Engineer: The target is an XRE family transcriptional regulator from Azospirillum: MSEAQIPTAFPVGHFIRDELAARGWSVTDFVIRMFPIQSFEARAQSLLSVNLLLNVTDPRLRMGKMAGPMAKALGVSTEFLLNLEAAYVSATHPAEAARLPSATDTGEPA

The starting nanobody, numbered sequentially along its chain, is: DVQLVESGGGLVQPGGSLRLSCAASESGYLTGFMAWYRQGPGEQRELVAVIYNPREIMYADSVKGRFTISRDNAKNMVYLLMSNLRPEDTAVYYCNRLNGGPWGQGTQVTVSS

Here is the predicted structure of the unmutated complex.
Amino acid sequence: MSEAQIPTAFPVGHFIRDELAARGWSVTDFVIRMFPIQSFEARAQSLLSVNLLLNVTDPRLRMGKMAGPMAKALGVSTEFLLNLEAAYVSATHPAEAARLPSATDTGEPA
Amino acid sequence: DVQLVESGGGLVQPGGSLRLSCAASESGYLTGFMAWYRQGPGEQRELVAVIYNPREIMYADSVKGRFTISRDNAKNMVYLLMSNLRPEDTAVYYCNRLNGGPWGQGTQVTVSS
Repeated sequence: MSEAQIPTAFPVGHFIRDELAARGWSVTDFVIRMFPIQSFEARAQSLLSVNLLLNVTDPRLRMGKMAGPMAKALGVSTEFLLNLEAAYVSATHPAEAARLPSATDTGEPA
Repeated sequence: DVQLVESGGGLVQPGGSLRLSCAASESGYLTGFMAWYRQGPGEQRELVAVIYNPREIMYADSVKGRFTISRDNAKNMVYLLMSNLRPEDTAVYYCNRLNGGPWGQGTQVTVSS
């Protein structure tokens, strides 16, 4: 079972933080790439939301509708990020994992 | 109950500078996302600047390049350095957490020749 490999499962926020660090991007730089066209107030709220995702210790916080924009900004597939998120939730919160394919993406279970 | 106190406002000529200060009654209250807002006569309060840390700072286009938001953790203070002030910067300025909280009384900035 995938839980036997738990030491390698990480919150998706940790992957994103590592990618930003490797690229020399601030979270603000990332948000601008996620949503190039936003009002100043919307961008501030995006910054708040992304920082929460990257710094929260509770793995129940999900990317949600940000998954596509995040993936596009990083140059990876949305499926890749969703699979990372799902792997971590499955390893730590099996009941929550059972709901992920129906709750986190409008038409594309991993 | 947390109280926010803004200070440092005043009357200045166009092109002048002011530094606004933000203090909170509880230590640690100013450690998250902090923002400055302003409200001109007959206008709604608008967001001016946001800080989380030195690398996560944003400004409204109308003040970018002229205003600098900063935080001093040792003094538990947030600041707004306003340079090259214009008459349209005239407003009551408020600090608050970006995710909300009680408002202070603000500090009046008036830019007039």

Analyst: All structures and outcomes here come from computation, not from experiment.

Engineer: Would Ile57Phe in the binder's CDR2, with Leu98Val in CDR3, tighten or loosen the grip on the target?

Analyst: Loosen it, by prediction, so the starting design remains our template. Ile57 only grazes the target's Thr28, while Leu98 rests against its Ala44. A shorter valine might fall short of Ala44, but the variant has no reliable pose, and neither mutation can be blamed alone.

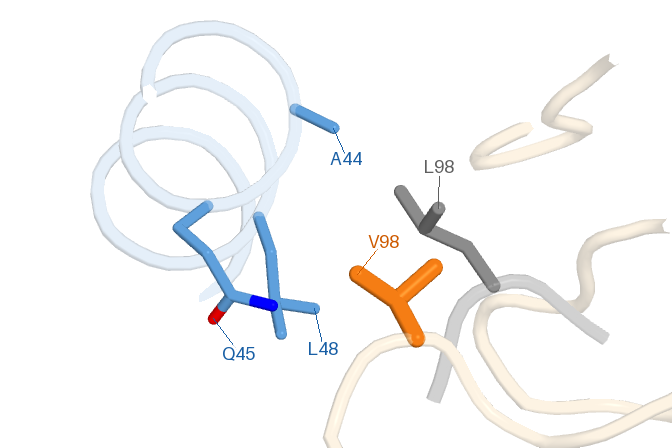
Leu98Val beside target Ala44, Gln45 and Leu48, with the old side chain gray, the new one orange and the target's residues blue. Each close-up shows one of several predicted models, with close polar atoms joined by dashes; the text goes by what most predictions agree on, which may be fewer bonds.

Engineer: Does Arg55Tyr in CDR2 hurt binding?

Analyst: No, predicted binding is essentially unchanged, and the template stays. Arginine's hydrogen bond to the target's Gly24 backbone goes, and tyrosine finds no lasting partner. The binder's Glu56 and Met58 lose some packing, while its Leu98 reaches target Leu48 and its Asn99 hydrogen-bonds to target Gln45, which may compensate.

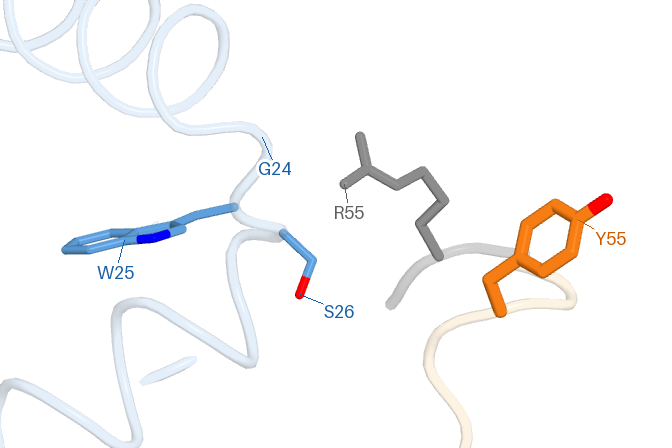
Arg55Tyr near target Gly24, Trp25 and Ser26.

Engineer: How would binding shift if CDR2 took on Arg55Ile and Glu56Lys?

Analyst: It would likely weaken sharply. In the template, Glu56 lies against the target's Ser26 and Val27 and hydrogen-bonds to the Val27 and Thr28 backbone and the Thr28 side chain. Lysine reverses the charge and cannot accept those bonds. That is a plausible cause, though Arg55 changes too and the variant's placement is uncertain.

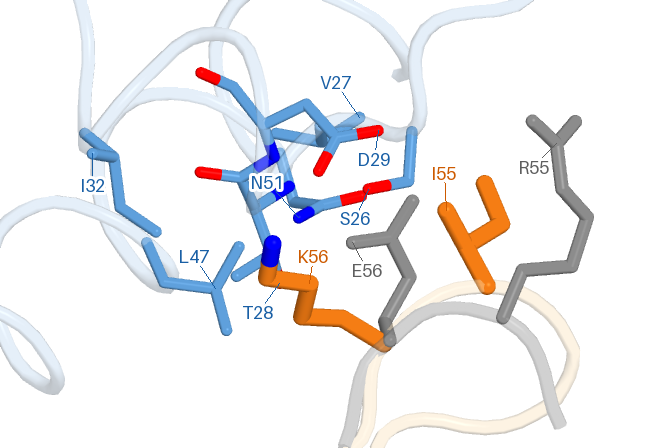
Arg55Ile and Glu56Lys laid onto the template's pose, near target Ser26, Val27 and Thr28.

Engineer: Would Asn99Gly in CDR3 tighten or loosen the grip?

Analyst: Loosen it greatly, the prediction says, leaving no dependable pose. Asn99 only brushes the target's Leu48, so contacts don't explain the size of the loss. Glycine may make the loop too flexible.

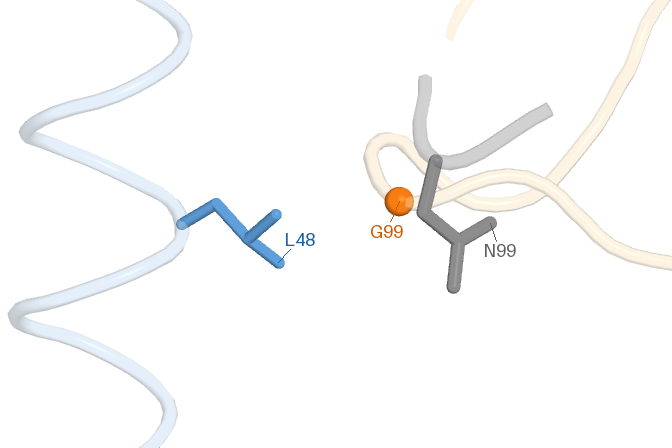
Asn99Gly beside target Leu48.

Engineer: Does Asn99Tyr hurt binding?

Analyst: Yes, it is predicted to hurt badly. The light touch on target Leu48 gives way to a complex with no settled arrangement. Since removing the side chain and enlarging it both cost so much, asparagine's compact polar shape may suit this part of the loop.

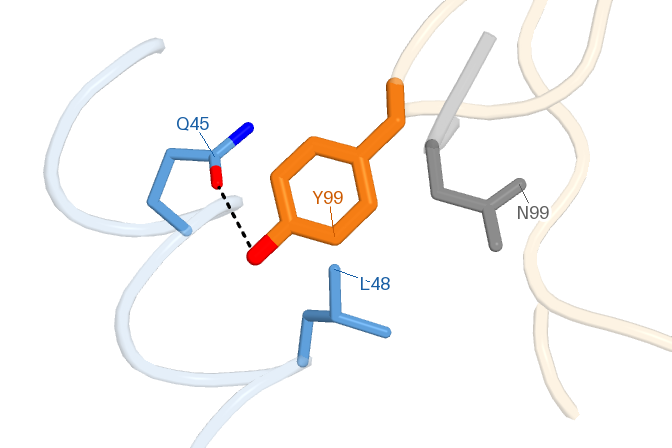
Asn99Tyr beside target Gln45 and Leu48.

Engineer: How would binding shift with Asn99Gly and Gly101Thr together in CDR3?

Analyst: It would probably fall a long way. Gly101 has no consistent contact with the target, and the variant cannot be placed reliably. Asn99Gly is already damaging alone, and the threonine evidently doesn't rescue it.

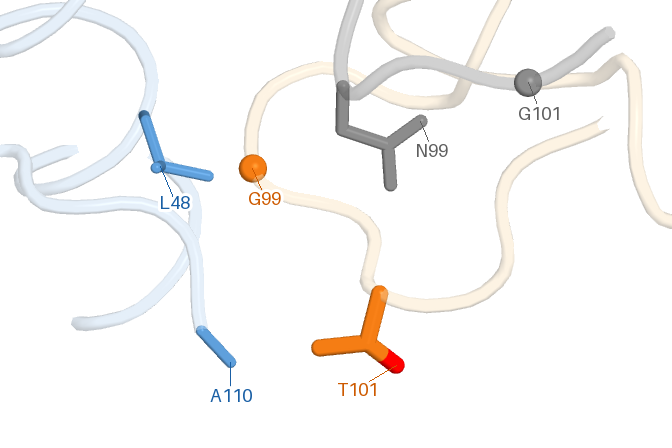
Asn99Gly and Gly101Thr with target Leu48 and Ala110.

Engineer: Would Met58Ala in CDR2 tighten or loosen the hold?

Analyst: Loosen it, as modelled. Met58 spans the target's Thr28, Phe40, Arg43, Ala44 and Leu47. No trustworthy pose emerges with alanine, whose lone methyl group presumably leaves that largely nonpolar patch uncovered.

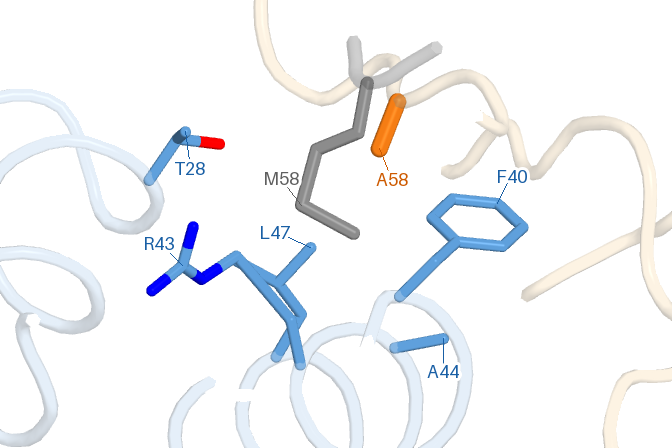
Met58Ala among target Thr28, Phe40, Arg43, Ala44 and Leu47.

Engineer: Does Arg55Asn hurt binding?

Analyst: No, computed binding is about the same, so the template keeps arginine. Asparagine gives up the bond to target Gly24 and merely skims Ser26 and Thr28, while the binder's Glu56 and Met58 lose a little packing. As with tyrosine here, the Gly24 bond looks dispensable.

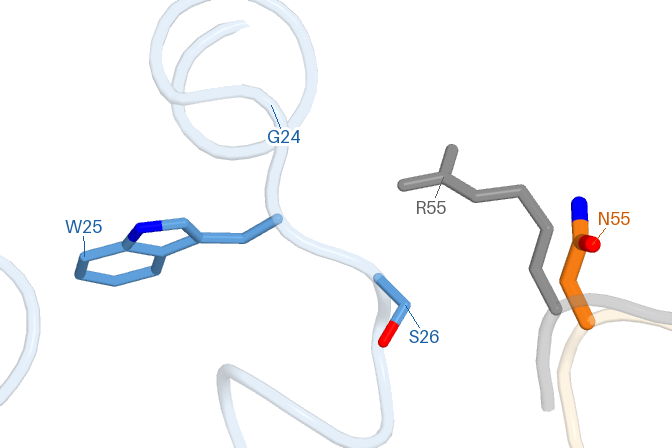
Arg55Asn near target Gly24, Trp25 and Ser26.

Engineer: How would binding shift if the binder took on Glu56Val?

Analyst: It would likely become much weaker, with no clear docking position. This time Glu56 changes alone. Valine's short, nonpolar side chain cannot hydrogen-bond to the target's Val27 or Thr28, which suggests that the carboxylate anchors CDR2.

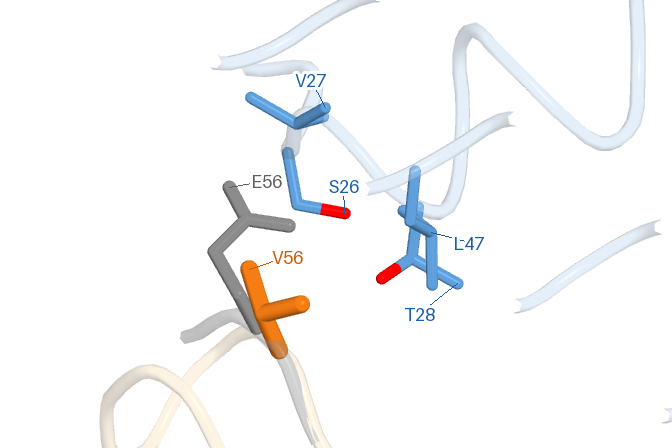
Glu56Val near target Ser26, Val27, Thr28 and Leu47.

Engineer: Would Phe33Tyr in CDR1, with Arg55Leu, tighten or loosen the grip?

Analyst: The expected grip is looser. Phe33 sits against the target's Leu47, Leu48 and Asn51, and tyrosine adds a hydroxyl to that ring. Leucine cannot make arginine's bond to target Gly24. The new pose is too uncertain to show which mutation matters.

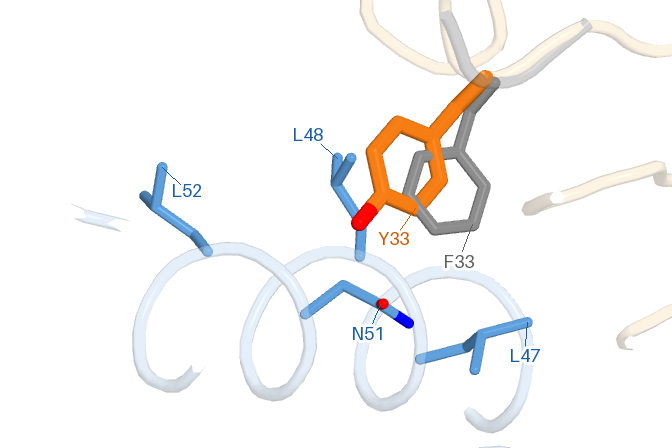
Phe33Tyr laid onto the template's pose, beside target Leu47, Leu48, Asn51 and Leu52.

Engineer: Does Tyr52Phe in CDR2 hurt binding?

Analyst: No, it is predicted to help, and this variant becomes the template. Tyr52 leans on the target's Asn51, whereas Phe52 settles against its Ala44, Leu47 and Leu48. Shedding the hydroxyl probably lets the ring occupy that nonpolar helix face.

Its neighbours adjust too. Phe33 trades target Leu47 for Leu52, and Leu98 gains target Leu48. Glu56 picks up a hydrogen bond to target Asn51 while losing its Ser26 contact and its bond to the Val27 backbone.

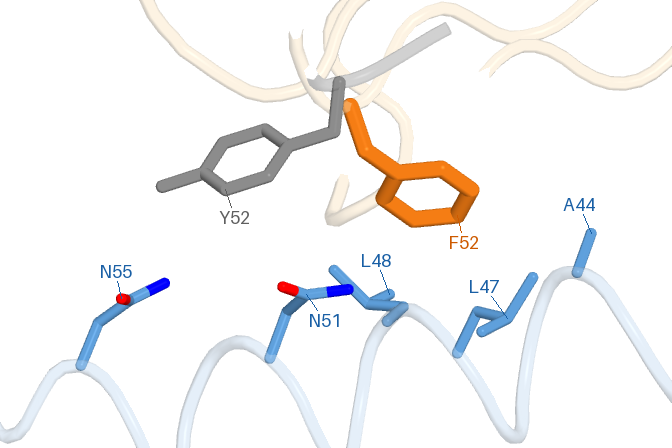
Tyr52Phe among target Ala44, Leu47, Leu48 and Asn51.

Engineer: How would binding shift if this template took on Phe52Tyr and Glu56Leu?

Analyst: It would probably weaken severely, and no convincing pose remains. The first mutation returns the hydroxyl to a ring that now faces nonpolar residues. The second removes the carboxylate that bonds to target Thr28 and Asn51. Given Tyr52Phe and Glu56Val, both probably contribute.

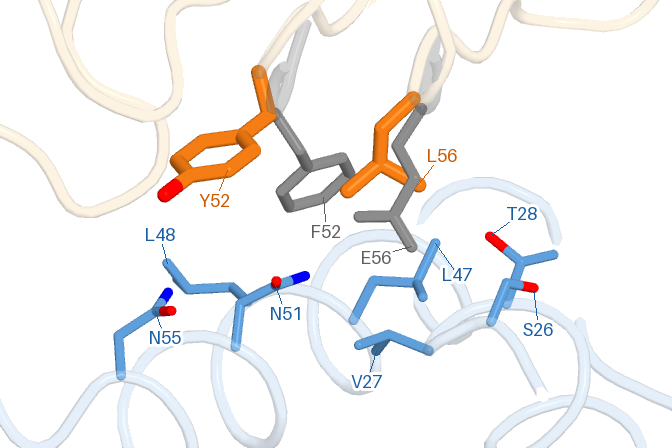
Phe52Tyr and Glu56Leu laid onto the template's pose, near target Thr28, Leu47, Leu48 and Asn51.

Engineer: Would Phe33Tyr with Glu56Thr tighten or loosen the grip?

Analyst: Loosen it a great deal, by prediction. Tyr33 keeps the ring's contacts with target Leu48, Asn51 and Leu52. Thr56, however, hardly reaches target Thr28, and the hydrogen bonds to Thr28 and Asn51 vanish. That points toward position 56, where threonine seems too short despite being polar, though the pair doesn't isolate it.

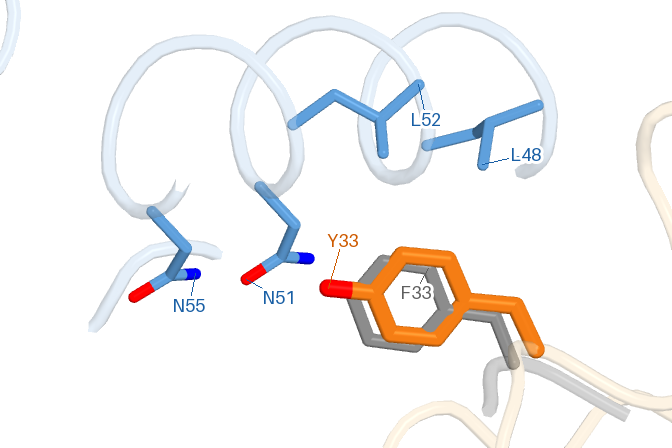
Phe33Tyr beside target Leu48, Asn51, Leu52 and Asn55.

Engineer: Do Met58Glu and Leu98Met hurt binding?

Analyst: No, modelled binding hardly moves, and the template stands. Met98 covers target Ala44 and Leu48 just as leucine does. Glu58 holds on to target Leu47 but lets go of Phe40, Arg43 and Ala44. The contacts don't explain why that loss is tolerated.

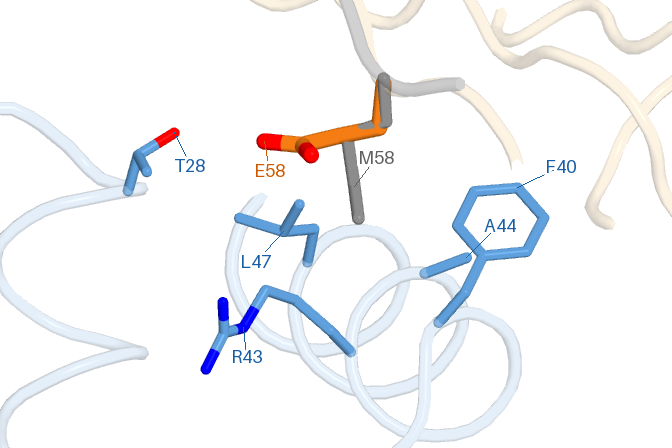
Met58Glu among target Phe40, Arg43, Ala44 and Leu47.

Engineer: How would binding shift with Phe33His and Met58Ile?

Analyst: It would likely weaken. His33 retains target Leu48 but loses Asn51 and Leu52, and Glu56 also loses its bond to Asn51. Ile58 keeps target Phe40, Ala44 and Leu47, dropping Arg43, while Asn99 gains a hydrogen bond to target Gln45. The smaller, more polar ring at 33 may cover the leucines poorly, but this pair alone can't establish that.

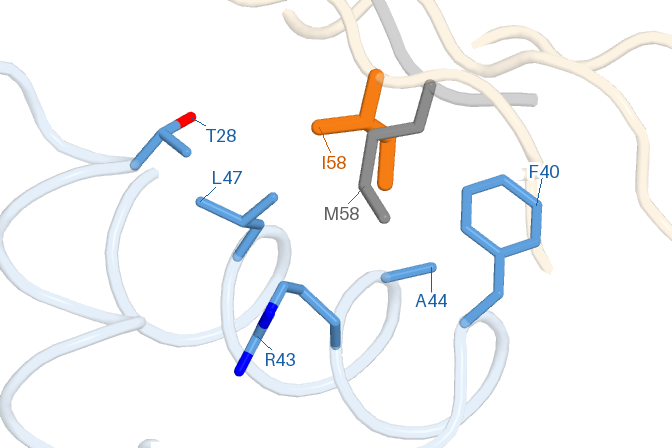
Met58Ile among target Phe40, Arg43, Ala44 and Leu47.

Engineer: Would Leu98Phe tighten or loosen the hold?

Analyst: The computed hold is looser. Phe98 keeps target Ala44 and Leu48 and adds Gln45, and Glu56 gains contact with target Val27, so lost contacts aren't the explanation. Perhaps a rigid ring fits this spot less comfortably than leucine or methionine.

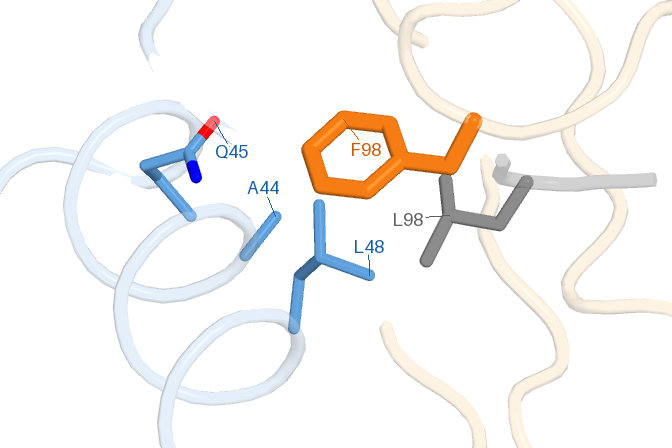
Leu98Phe beside target Ala44, Gln45 and Leu48.

Engineer: Do Phe33Tyr and Met58Ile together hurt binding?

Analyst: No, they improve predicted binding, and both enter the template. Tyr33 preserves the packing against target Leu48, Asn51 and Leu52, and Ile58 covers target Phe40, Ala44 and Leu47 without Arg43. Glu56 gains contact with target Val27, and Asn99 hydrogen-bonds to target Gln45.

Neither mutation appears alone, so the credit goes to the pair. Still, this differs from the Phe33His and Met58Ile variant only at 33, so tyrosine is favored over histidine, probably because its larger ring covers more of the helix.

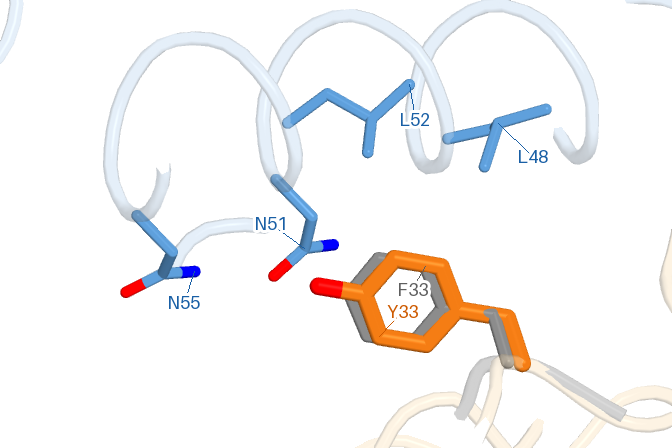
Phe33Tyr with target Leu48, Asn51, Leu52 and Asn55.

Engineer: How would binding shift if that template took on Leu98Phe and Asn99Ser?

Analyst: It would probably weaken, so neither is kept. Phe98 again adds target Gln45 to Ala44 and Leu48, while the shorter Ser99 loses the Gln45 hydrogen bond and only grazes Leu48. Leu98Phe is unfavorable alone on the previous template, so serine's share is unclear.

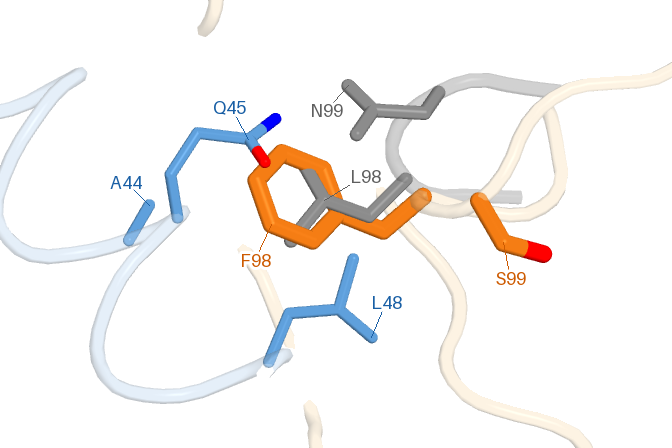
Leu98Phe and Asn99Ser beside target Ala44, Gln45 and Leu48.

Engineer: Which design comes out best overall?

Analyst: The one carrying Phe33Tyr, Tyr52Phe and Met58Ile. It is predicted to bind far better than the start, with moderate confidence in its interface. Its sequence is: DVQLVESGGGLVQPGGSLRLSCAASESGYLTGYMAWYRQGPGEQRELVAVIFNPREIIYADSVKGRFTISRDNAKNMVYLLMSNLRPEDTAVYYCNRLNGGPWGQGTQVTVSS

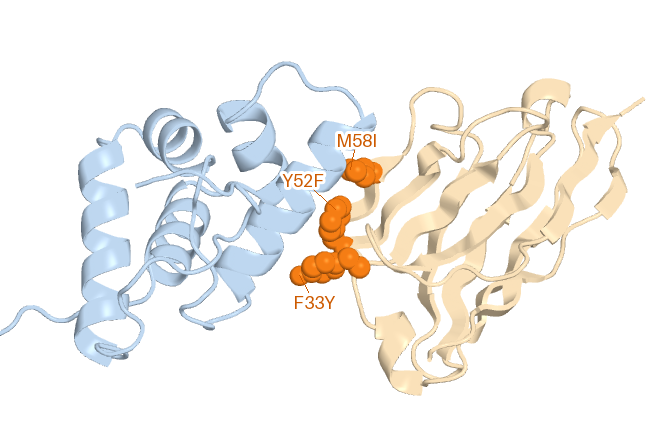
The whole final complex, with the target pale blue, the binder pale orange and the Tyr33, Phe52 and Ile58 side chains as orange spheres.

Engineer: What does this target want from a binder?

Analyst: The predictions favor nonpolar cover along the target's helical face from Phe40 to Leu52, with hydrogen bonds beside it. At binder position 52 they prefer phenylalanine to tyrosine, against target Ala44, Leu47 and Leu48. At 33 they favor a large aromatic ring over target Leu48, Asn51 and Leu52, best as tyrosine paired with Ile58. That isoleucine covers target Phe40, Ala44 and Leu47, and the binder's own framework Leu47 and Ala60 also meet Phe40. Position 98 suits leucine, and perhaps methionine.

For the hydrogen bonds, they favor keeping Glu56, which reaches target Thr28 and Asn51, and Asn99, which reaches target Gln45. Every variant that replaces either is predicted to bind more weakly. They also argue against alanine at 58, histidine at 33 and phenylalanine at 98, while position 55 accepts tyrosine or asparagine with little change.